# Reading an antibody interface, side chain by side chain

Our target is a restriction system protein Mrr-like N-terminal domain-containing protein from Treponema.

Here is the target sequence: MFTATKIETEVLKILNQIEFLEKEQTIEEIFQNREKNSAATPQMIKNALNGCIAKGFAAPTGDGNFKITEEGKKQI

And here is the starting antibody Fv, numbered sequentially along each chain: VH: EVKLVESGGGLVKLGGSLKLSCAASGFTFSKYSMSWVRQTPEKRLELVAAIIRKGGTTYYPDTVKGLFTISRDNAKNTLYLQMSRLKSEDTALYYCTRLFSIGDTFSFMDYWGQGTSVTVSS VL: DIVLTQSTSSLSASLGDRVTITCRASQDINYVLSWYQQRPDGTVKLLIYYTRRLQSGVPSRFSGSGSGTDYSLTITNLEQEDIATYFCQQSDSNSGITFGGGTKLEIK

Here is the predicted structure of the unmutated complex.
Amino acid sequence: MFTATKIETEVLKILNQIEFLEKEQTIEEIFQNREKNSAATPQMIKNALNGCIAKGFAAPTGDGNFKITEEGKKQI
Amino acid sequence: EVKLVESGGGLVKLGGSLKLSCAASGFTFSKYSMSWVRQTPEKRLELVAAIIRKGGTTYYPDTVKGLFTISRDNAKNTLYLQMSRLKSEDTALYYCTRLFSIGDTFSFMDYWGQGTSVTVSS
Amino acid sequence: DIVLTQSTSSLSASLGDRVTITCRASQDINYVLSWYQQRPDGTVKLLIYYTRRLQSGVPSRFSGSGSGTDYSLTITNLEQEDIATYFCQQSDSNSGITFGGGTKLEIK
């Protein structure tokens, strides 16, 4: 059983809100859309995204992007 | 149904050149980053080149930088590796791979070809 | 460069056994670790990516775990077709792609 961390949840919320992004879901793009007053650095966001993928909350797509999963939506 | 078929390997003398090809089918080639991975006679695996889906960004380890050139022709669904000034340590089985990337960051190889053998002789 | 160490280069097990293959990274690779199977004929297949995500078509008797610097591949209920060499691979974004030295599995 996995639960999302605070930063992982922030990343998942961004992915859920910008689900129409087709090409570049870069660390930089996620960083620019972080919550107001977030202390997350780009490296922290990268680590959180990796954790989300490993836990099954996000999945890579075949074109170099990724998307939130149904399990990830349960975390937010 | 994803197929990657390498060709162009063979025997080549020290200091020589060789160009490898990889024919891709069963997927939209232009949507995927690609790479070449070699396996040495000692059975070690090494990434030797990677290229993003549109051909703009490439990666080479220091061991082959300036000596190997990866390229792609998306109209022909073909990946290439130009090798120059070949040394005995370049003797290996060369695999074409389909590579997942996030932006310009390469992650893992979900499909591999059968490999093409390169032997560099003195 | 990040060095991946597979401390066991060769192991032997019986059909039906459970085996665990380890991979240690020289620094934290934050889950970005994959496992590949190379069969004796040289064919290579992805088994697991991002530590524990199972590639499509891979039997569920394969599983992965780990975090930080320590990762493992577990194979349960070993079958004859599992005779292969298993490689780990990392791709943390600040380092290139590197592979472990491989673990050859034989079934007796």

Every structure we look at, and every verdict on whether binding rises, falls or holds, comes from computation rather than measurement.

## 1. Heavy Y32D and light Y31R

We begin with heavy Y32D and light Y31R, which together are predicted to destabilize the complex severely. In the starting design, light Tyr31 in CDR-L1 lies against Asn50, Gly51 and Ala54 of a target helix, while heavy Tyr32 in CDR-H1 has no lasting contact. The candidate yields no reliable pose, so we have no new contacts to read. A flexible, charged arginine may be a poor replacement for a flat ring over such small residues, but either substitution could be responsible.

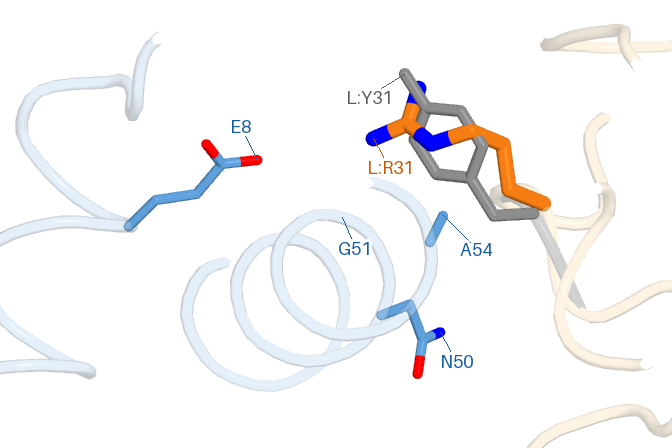
Light Y31R is laid onto the earlier pose, with the old side chain gray, the new one orange and target Glu8, Asn50, Gly51 and Ala54 blue. These views use one predicted model apiece and draw its polar contacts as dashes; only those that persist from model to model count as bonds in the text.

## 2. Heavy F100L and light Y49W

Next, heavy F100L with light Y49W is far inferior to the starting design by the score. Both original rings meet Pro60 on a target strand: heavy Phe100 from CDR-H3, which also reaches Thr61, and light Tyr49 from the framework. Again the antibody cannot be placed with confidence. Aromatic faces sit well against proline, so removing one ring while enlarging the other plausibly spoils the fit.

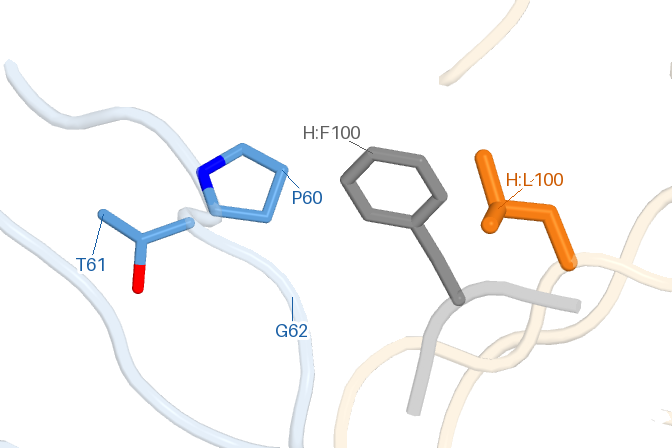
Heavy F100L is shown beside target Pro60, Thr61 and Gly62.

## 3. Heavy F100W and light N30F

Heavy F100W with light N30F is predicted to stabilize the complex greatly. Where heavy Phe100 covered target Pro60 and Thr61, tryptophan covers Pro60 and Gly62, and its broader face may suit a stretch left open by glycine. In CDR-L1, light Asn30 had hydrogen bonds to target Asn47 and, through its backbone, Asn50. Phenylalanine shows no persistent contact in this model, so the contacts explain the gain only partly. We cannot divide the credit, and we carry both substitutions forward.

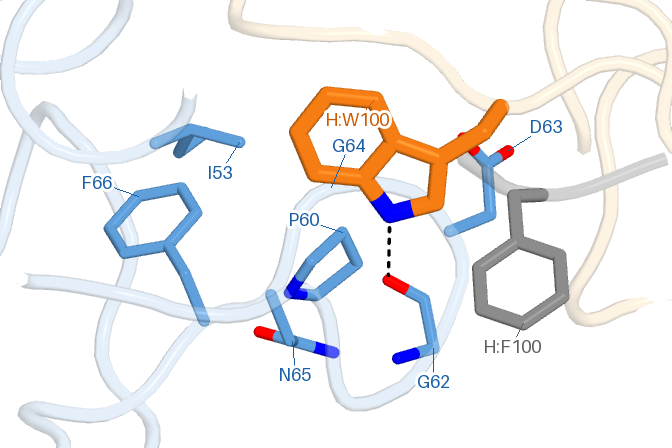
Heavy F100W appears with target Ile53, Pro60, Gly62, Asp63 and Phe66 among the surrounding residues.

## 4. Light Y50L and light D92I

By the score, light Y50L/D92I is inferior to the best design so far. Light Tyr50 in CDR-L2 spans target Asn50, Ile53 and Ala54, whereas leucine reaches only the first two. In CDR-L3, light Ile92 gains a backbone hydrogen bond to target Lys46 that aspartate lacked, but heavy Arg53 no longer rests against target Asp63. The new bond apparently does not make up for the lost coverage.

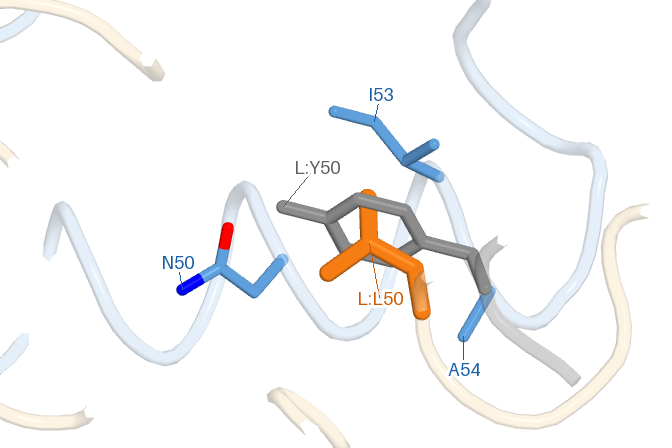
Light Y50L is seen against target Asn50, Ile53 and Ala54.

## 5. Heavy Y32R and light R52I

A large destabilization is predicted for heavy Y32R with light R52I. In the best design so far, heavy Tyr32 leans on Asp63 in a target loop; arginine, despite its complementary charge, only grazes Gly62. In CDR-L2, light Ile52 keeps arginine's contact with target Phe2 but loses the hydrogen bond to the Ala54 backbone. An isoleucine side chain offers a nonpolar surface and has no donor for that bond.

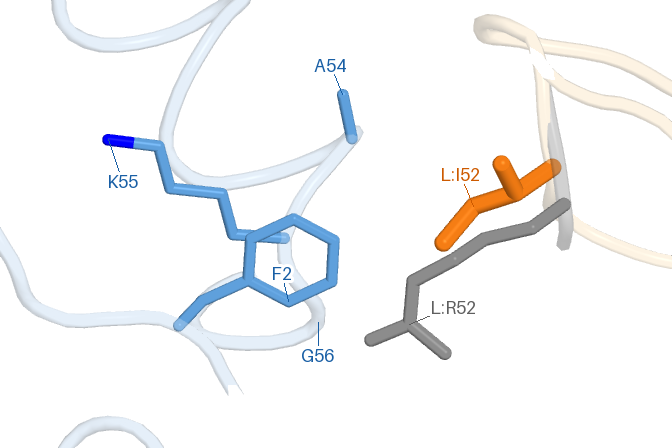
Light R52I is shown near target Phe2, Ala54, Lys55 and Gly56.

## 6. Light R53Q

Light R53Q, on its own, leaves the predicted stability essentially unchanged. Light Arg53 in CDR-L2 hydrogen bonds to the backbone of target Ile53 and Ala58. Glutamine keeps the first partner and exchanges the second for Ala54. We can infer that hydrogen bonding matters more here than positive charge. With nothing gained, arginine stays.

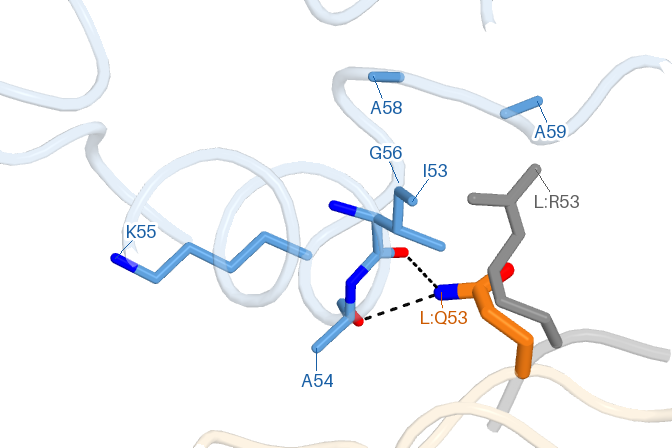
Light R53Q faces target Ile53, Ala54, Lys55, Gly56, Ala58 and Ala59.

## 7. Heavy Y32S

Now take heavy Y32S, which is predicted to destabilize the complex. Tyrosine lies against target Asp63, while the short serine makes no lasting contact. Because this is the only substitution, we can assign the loss to this position. A hydroxyl alone is not enough, and the reach of the ring probably matters.

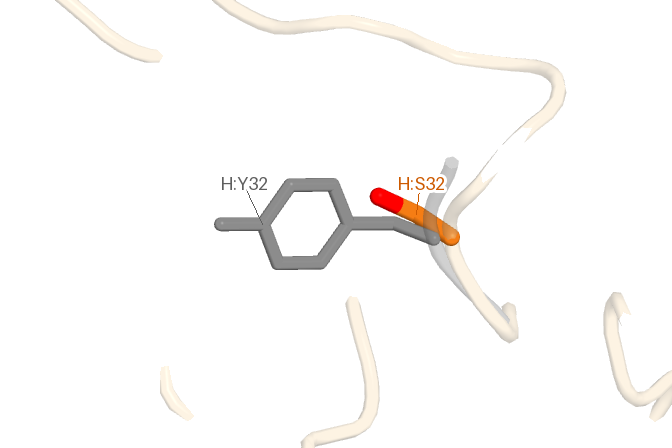
Heavy Y32S is shown with the old binder laid onto the new pose and no target residue close enough to draw.

## 8. Heavy S101T

Heavy S101T is superior by the score and becomes the best design so far. Serine and threonine make the same bonds from CDR-H3: side chain and backbone both engage target Asp63, and the backbone also pairs with that of Gly64. Heavy Thr105 actually loses a hydrogen bond to target Lys46, so the contacts do not explain the gain. Perhaps the branched threonine steadies the loop in a shape that already fits.

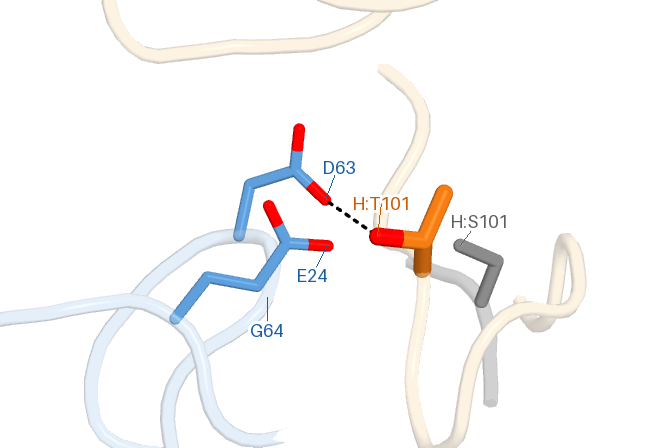
Heavy S101T sits beside target Glu24, Asp63 and Gly64.

## 9. Heavy S33G and heavy L99F

With heavy S33G/L99F, the complex is predicted to be much less stable. Heavy Ser33 in CDR-H1 holds target Asp63 through both backbone and side chain, and heavy Leu99 in CDR-H3 brushes it. Neither replacement keeps a contact. Heavy Tyr32 and Trp100 also let go of Asp63, and heavy Arg53 loses a salt bridge to target Glu24. New bonds from heavy Gly103 to target Gly64 and heavy Thr105 to target Lys46 seem poor compensation for the weakened hold on Asp63.

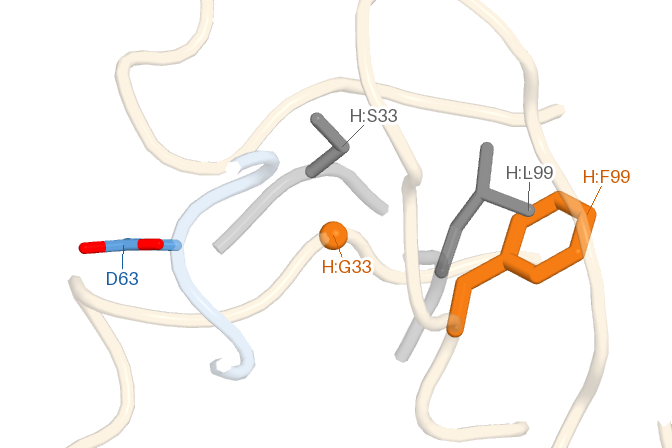
Heavy S33G/L99F is shown with target Asp63.

## 10. Heavy R53D and light N94D

The score puts heavy R53D with light N94D far below the best design so far. Heavy Arg53 in CDR-H2 forms salt bridges with target Glu24 and Asp63 and hydrogen bonds to the Asp63 backbone. Aspartate loses all of this, and heavy Tyr32 and Ser33 disengage too, though heavy Gly103 gains a backbone bond to target Gly64. In CDR-L3, light Asp94 gives up only a faint touch on target Gln43. Repulsion between heavy Asp53 and the acidic target loops is the likelier cause.

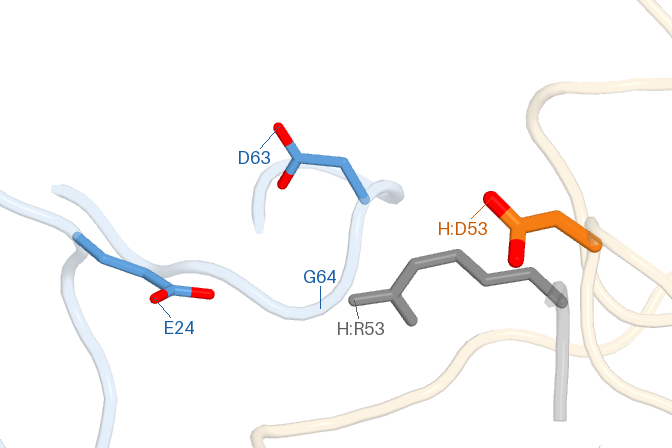
Heavy R53D appears near target Glu24, Asp63 and Gly64.

## 11. Heavy Y32F and light F30L

Heavy Y32F with light F30L proves inferior by the score. Heavy Phe32 meets target Asp63 as tyrosine does. Light Phe30, in the best design so far, rests on target Asn47 and bonds through its backbone to Asn50, and leucine does the same. Heavy Thr105 even regains its hydrogen bond to target Lys46. The contacts leave this loss unexplained; the missing hydroxyl or the missing ring could matter.

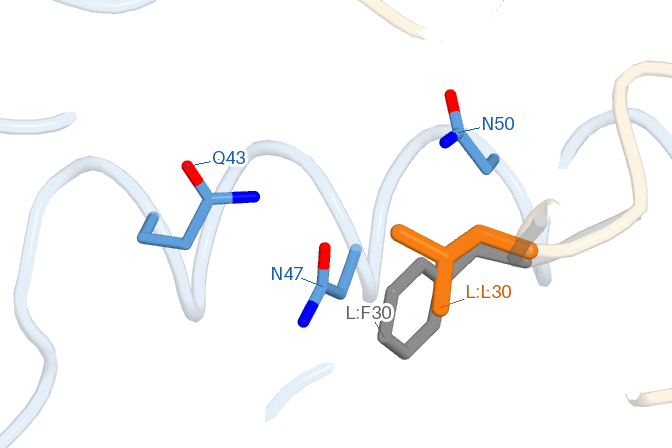
Light F30L is drawn with target Gln43, Asn47 and Asn50.

## 12. Heavy W100S and light Y31W

Heavy W100S with light Y31W is predicted to destabilize the complex sharply. Heavy Trp100 now stretches along target Pro60, Thr61, Gly62 and Asp63, and serine holds none of them. Heavy Tyr32 and Ser33 lose Asp63 as well. Light Trp31, meanwhile, keeps tyrosine's contacts with target Gly51 and Ala54 and adds Asn50. That points toward the loss of the heavy-chain ring, which may also support its neighbors.

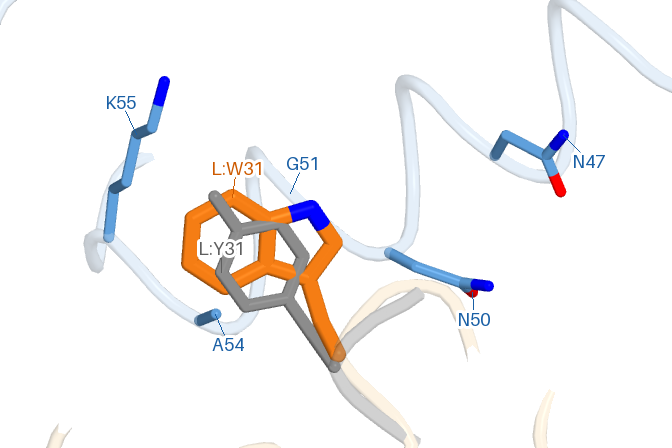
Light Y31W lies alongside target Asn47, Asn50, Gly51, Ala54 and Lys55.

## 13. Light F30N and light R52S

Light F30N/R52S comes out far inferior by the score. Light Asn30 retains the backbone bond to target Asn50 but lacks phenylalanine's contact with Asn47. Light Ser52 still bonds to the target Ala54 backbone, yet loses arginine's bond to Lys55 and its packing against Phe2 and Ala54. Light Arg53 picks up target Gly56, but several other contacts fall away. Isoleucine earlier kept some packing and serine keeps a bond, which suggests that light position 52 benefits from both.

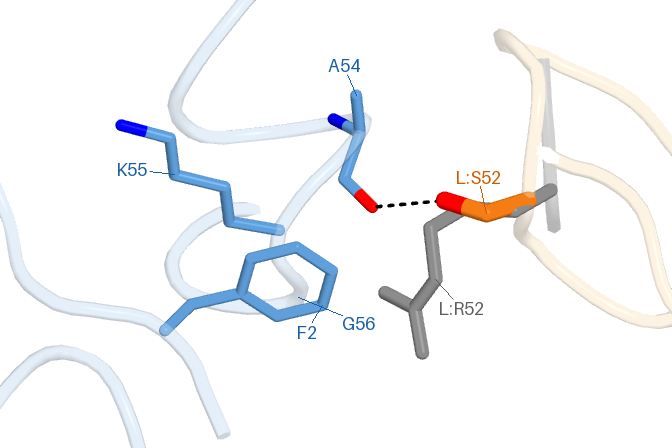
Light R52S is shown with target Phe2, Ala54, Lys55 and Gly56.

## 14. Heavy L99V and heavy T105D

For heavy L99V/T105D, the prediction is a less stable complex. In CDR-H3, heavy Asp105 turns threonine's simple contact with target Lys46 into a salt bridge, and heavy Gly103 gains a backbone bond to target Gly64. But heavy Val99 loses leucine's slight touch on target Asp63, and heavy Tyr32 and Ser33 release that residue too. The disturbance around Asp63 appears to outweigh the new charge pair.

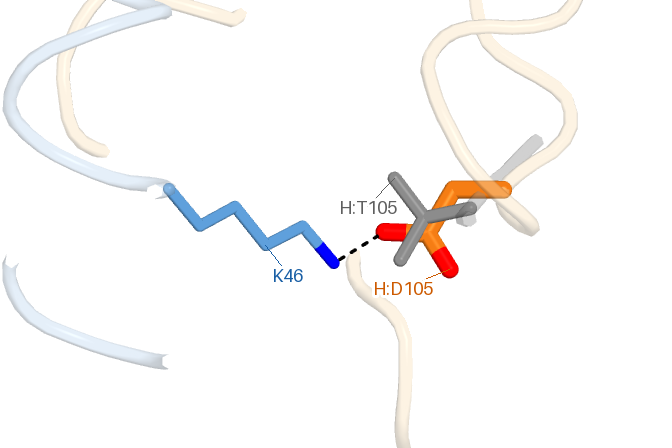
Heavy T105D is seen next to target Lys46.

## 15. Heavy R53K and light Y50R

Heavy R53K with light Y50R is predicted to destabilize the complex severely. No trustworthy pose emerges, so we know only what the original residues do: heavy Arg53 engages target Glu24 and Asp63, and light Tyr50 covers target Asn50 and Ile53. Lysine preserves a charge, whereas arginine puts one where a ring met a partly nonpolar surface. The light substitution is the more drastic, though this pair alone cannot separate them.

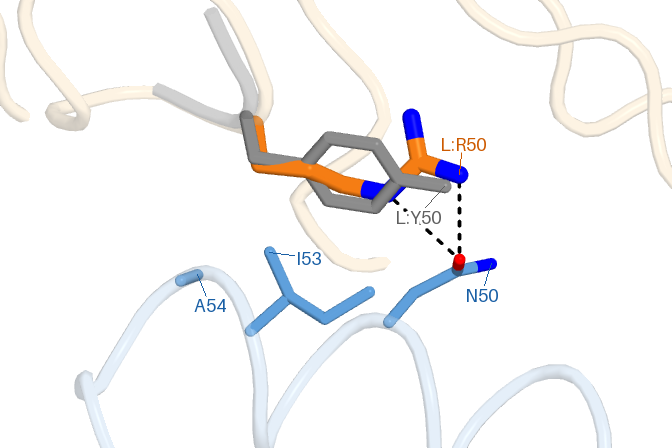
Light Y50R is drawn near target Asn50, Ile53 and Ala54.

## 16. Heavy R53K and light V32L

Heavy R53K with light V32L is predicted to stabilize the complex, and we keep both. Heavy Lys53 still lies against target Asp63 and bonds to its backbone, although the salt bridges disappear. In CDR-L1, light Leu32 only skims target Lys46 and Asn50, where valine sat against Asn50. Heavy Ile102 shifts from target Ile53 and Pro60 to Lys46. These contacts offer no clear reason for the gain. They do show that lysine can be accommodated, which casts more suspicion on light Y50R in the previous candidate.

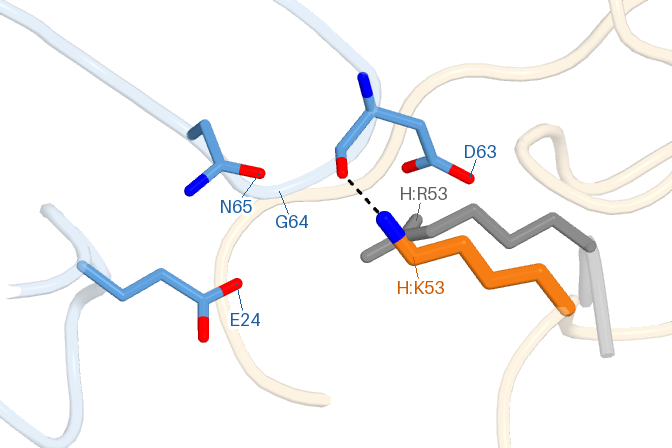
Heavy R53K is shown with target Glu24, Asp63, Gly64 and Asn65.

## 17. Heavy K53R and heavy T105D

Against this updated design, heavy K53R/T105D is inferior by the score. Heavy Arg53 makes the same contacts with target Asp63 as lysine, without recovering its salt bridges. Heavy Asp105 adds a salt bridge to target Lys46, but heavy Ile102 loses Lys46 and heavy Trp100 loses Asp63. So this charge pair has twice accompanied losses elsewhere and a poorer result, though never as a lone substitution.

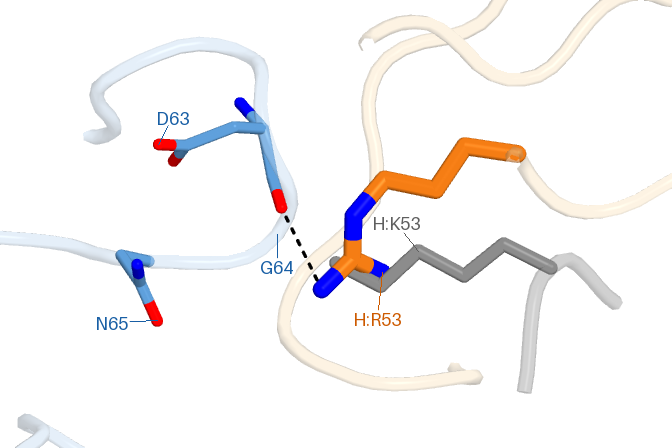
Heavy K53R appears beside target Asp63, Gly64 and Asn65.

## 18. Heavy S33R and heavy L99F

Heavy S33R/L99F is predicted to destabilize the complex greatly. It removes the serine that hydrogen bonds to target Asp63 and enlarges the leucine that just reaches it, and the resulting pose is too uncertain to interpret. Crowding is plausible, even with arginine's attractive charge. Since heavy L99F also accompanied S33G, we cannot tell which position is the more sensitive.

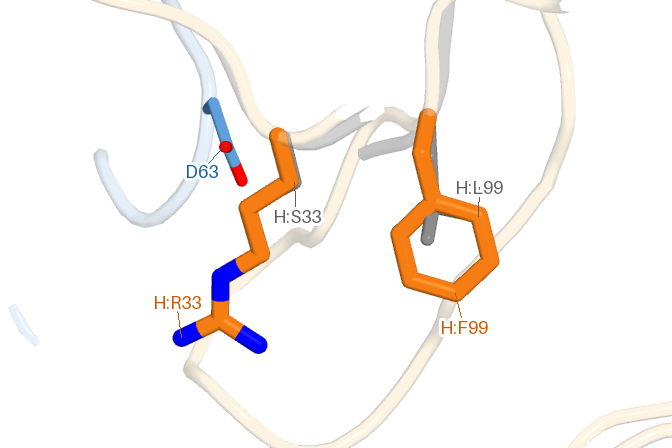
Heavy S33R/L99F is laid onto the earlier pose, next to target Asp63.

## What this target wants

The best design overall is candidate 16, carrying heavy R53K/F100W/S101T and light N30F/V32L. It is far superior to the start by the score, and its interface is predicted with confidence.

Here is its sequence: VH: EVKLVESGGGLVKLGGSLKLSCAASGFTFSKYSMSWVRQTPEKRLELVAAIIKKGGTTYYPDTVKGLFTISRDNAKNTLYLQMSRLKSEDTALYYCTRLWTIGDTFSFMDYWGQGTSVTVSS VL: DIVLTQSTSSLSASLGDRVTITCRASQDIFYLLSWYQQRPDGTVKLLIYYTRRLQSGVPSRFSGSGSGTDYSLTITNLEQEDIATYFCQQSDSNSGITFGGGTKLEIK

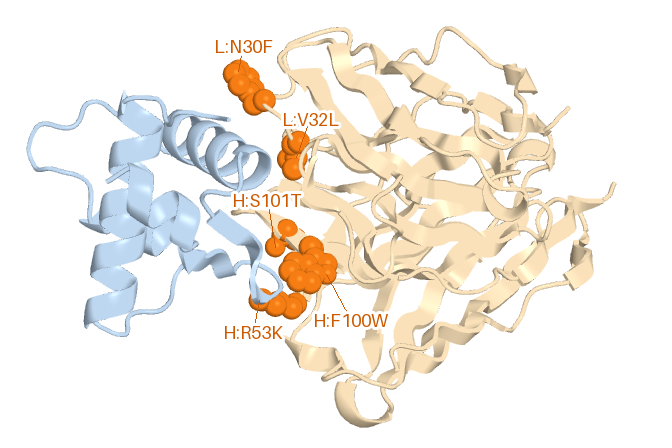
The whole final complex shows the target in pale blue, the binder in pale orange and the side chains that differ from the start as orange spheres.

Around target Asp63, the predictions favor a close network of heavy-chain residues: tyrosine at 32, a small hydrogen-bonding serine at 33, threonine at 101 and a basic side chain at 53. They favor a broad aromatic at heavy 100, lying along target Pro60 to Asp63, with heavy Phe108 and light Tyr49 also meeting Pro60. Heavy Ile102 supplies a nonpolar contact with target Ile27, Lys46, Leu49 and Phe66.

Along the target helix from Asn47 to Ala54, the predictions favor rings at light 30, 31 and 50. Light 52 seems to need arginine's combination of reach and hydrogen bonding, while light 53 can bond to the target backbone with either arginine or glutamine.

Most substitutions came in pairs, so the warnings are inferences. The predictions disfavor shrinking the interface rings or replacing them with charges, placing an acid at heavy 53, and disturbing heavy Ser33 and Leu99. Above all, they favor keeping the hold on target Asp63 intact over adding a salt bridge to target Lys46.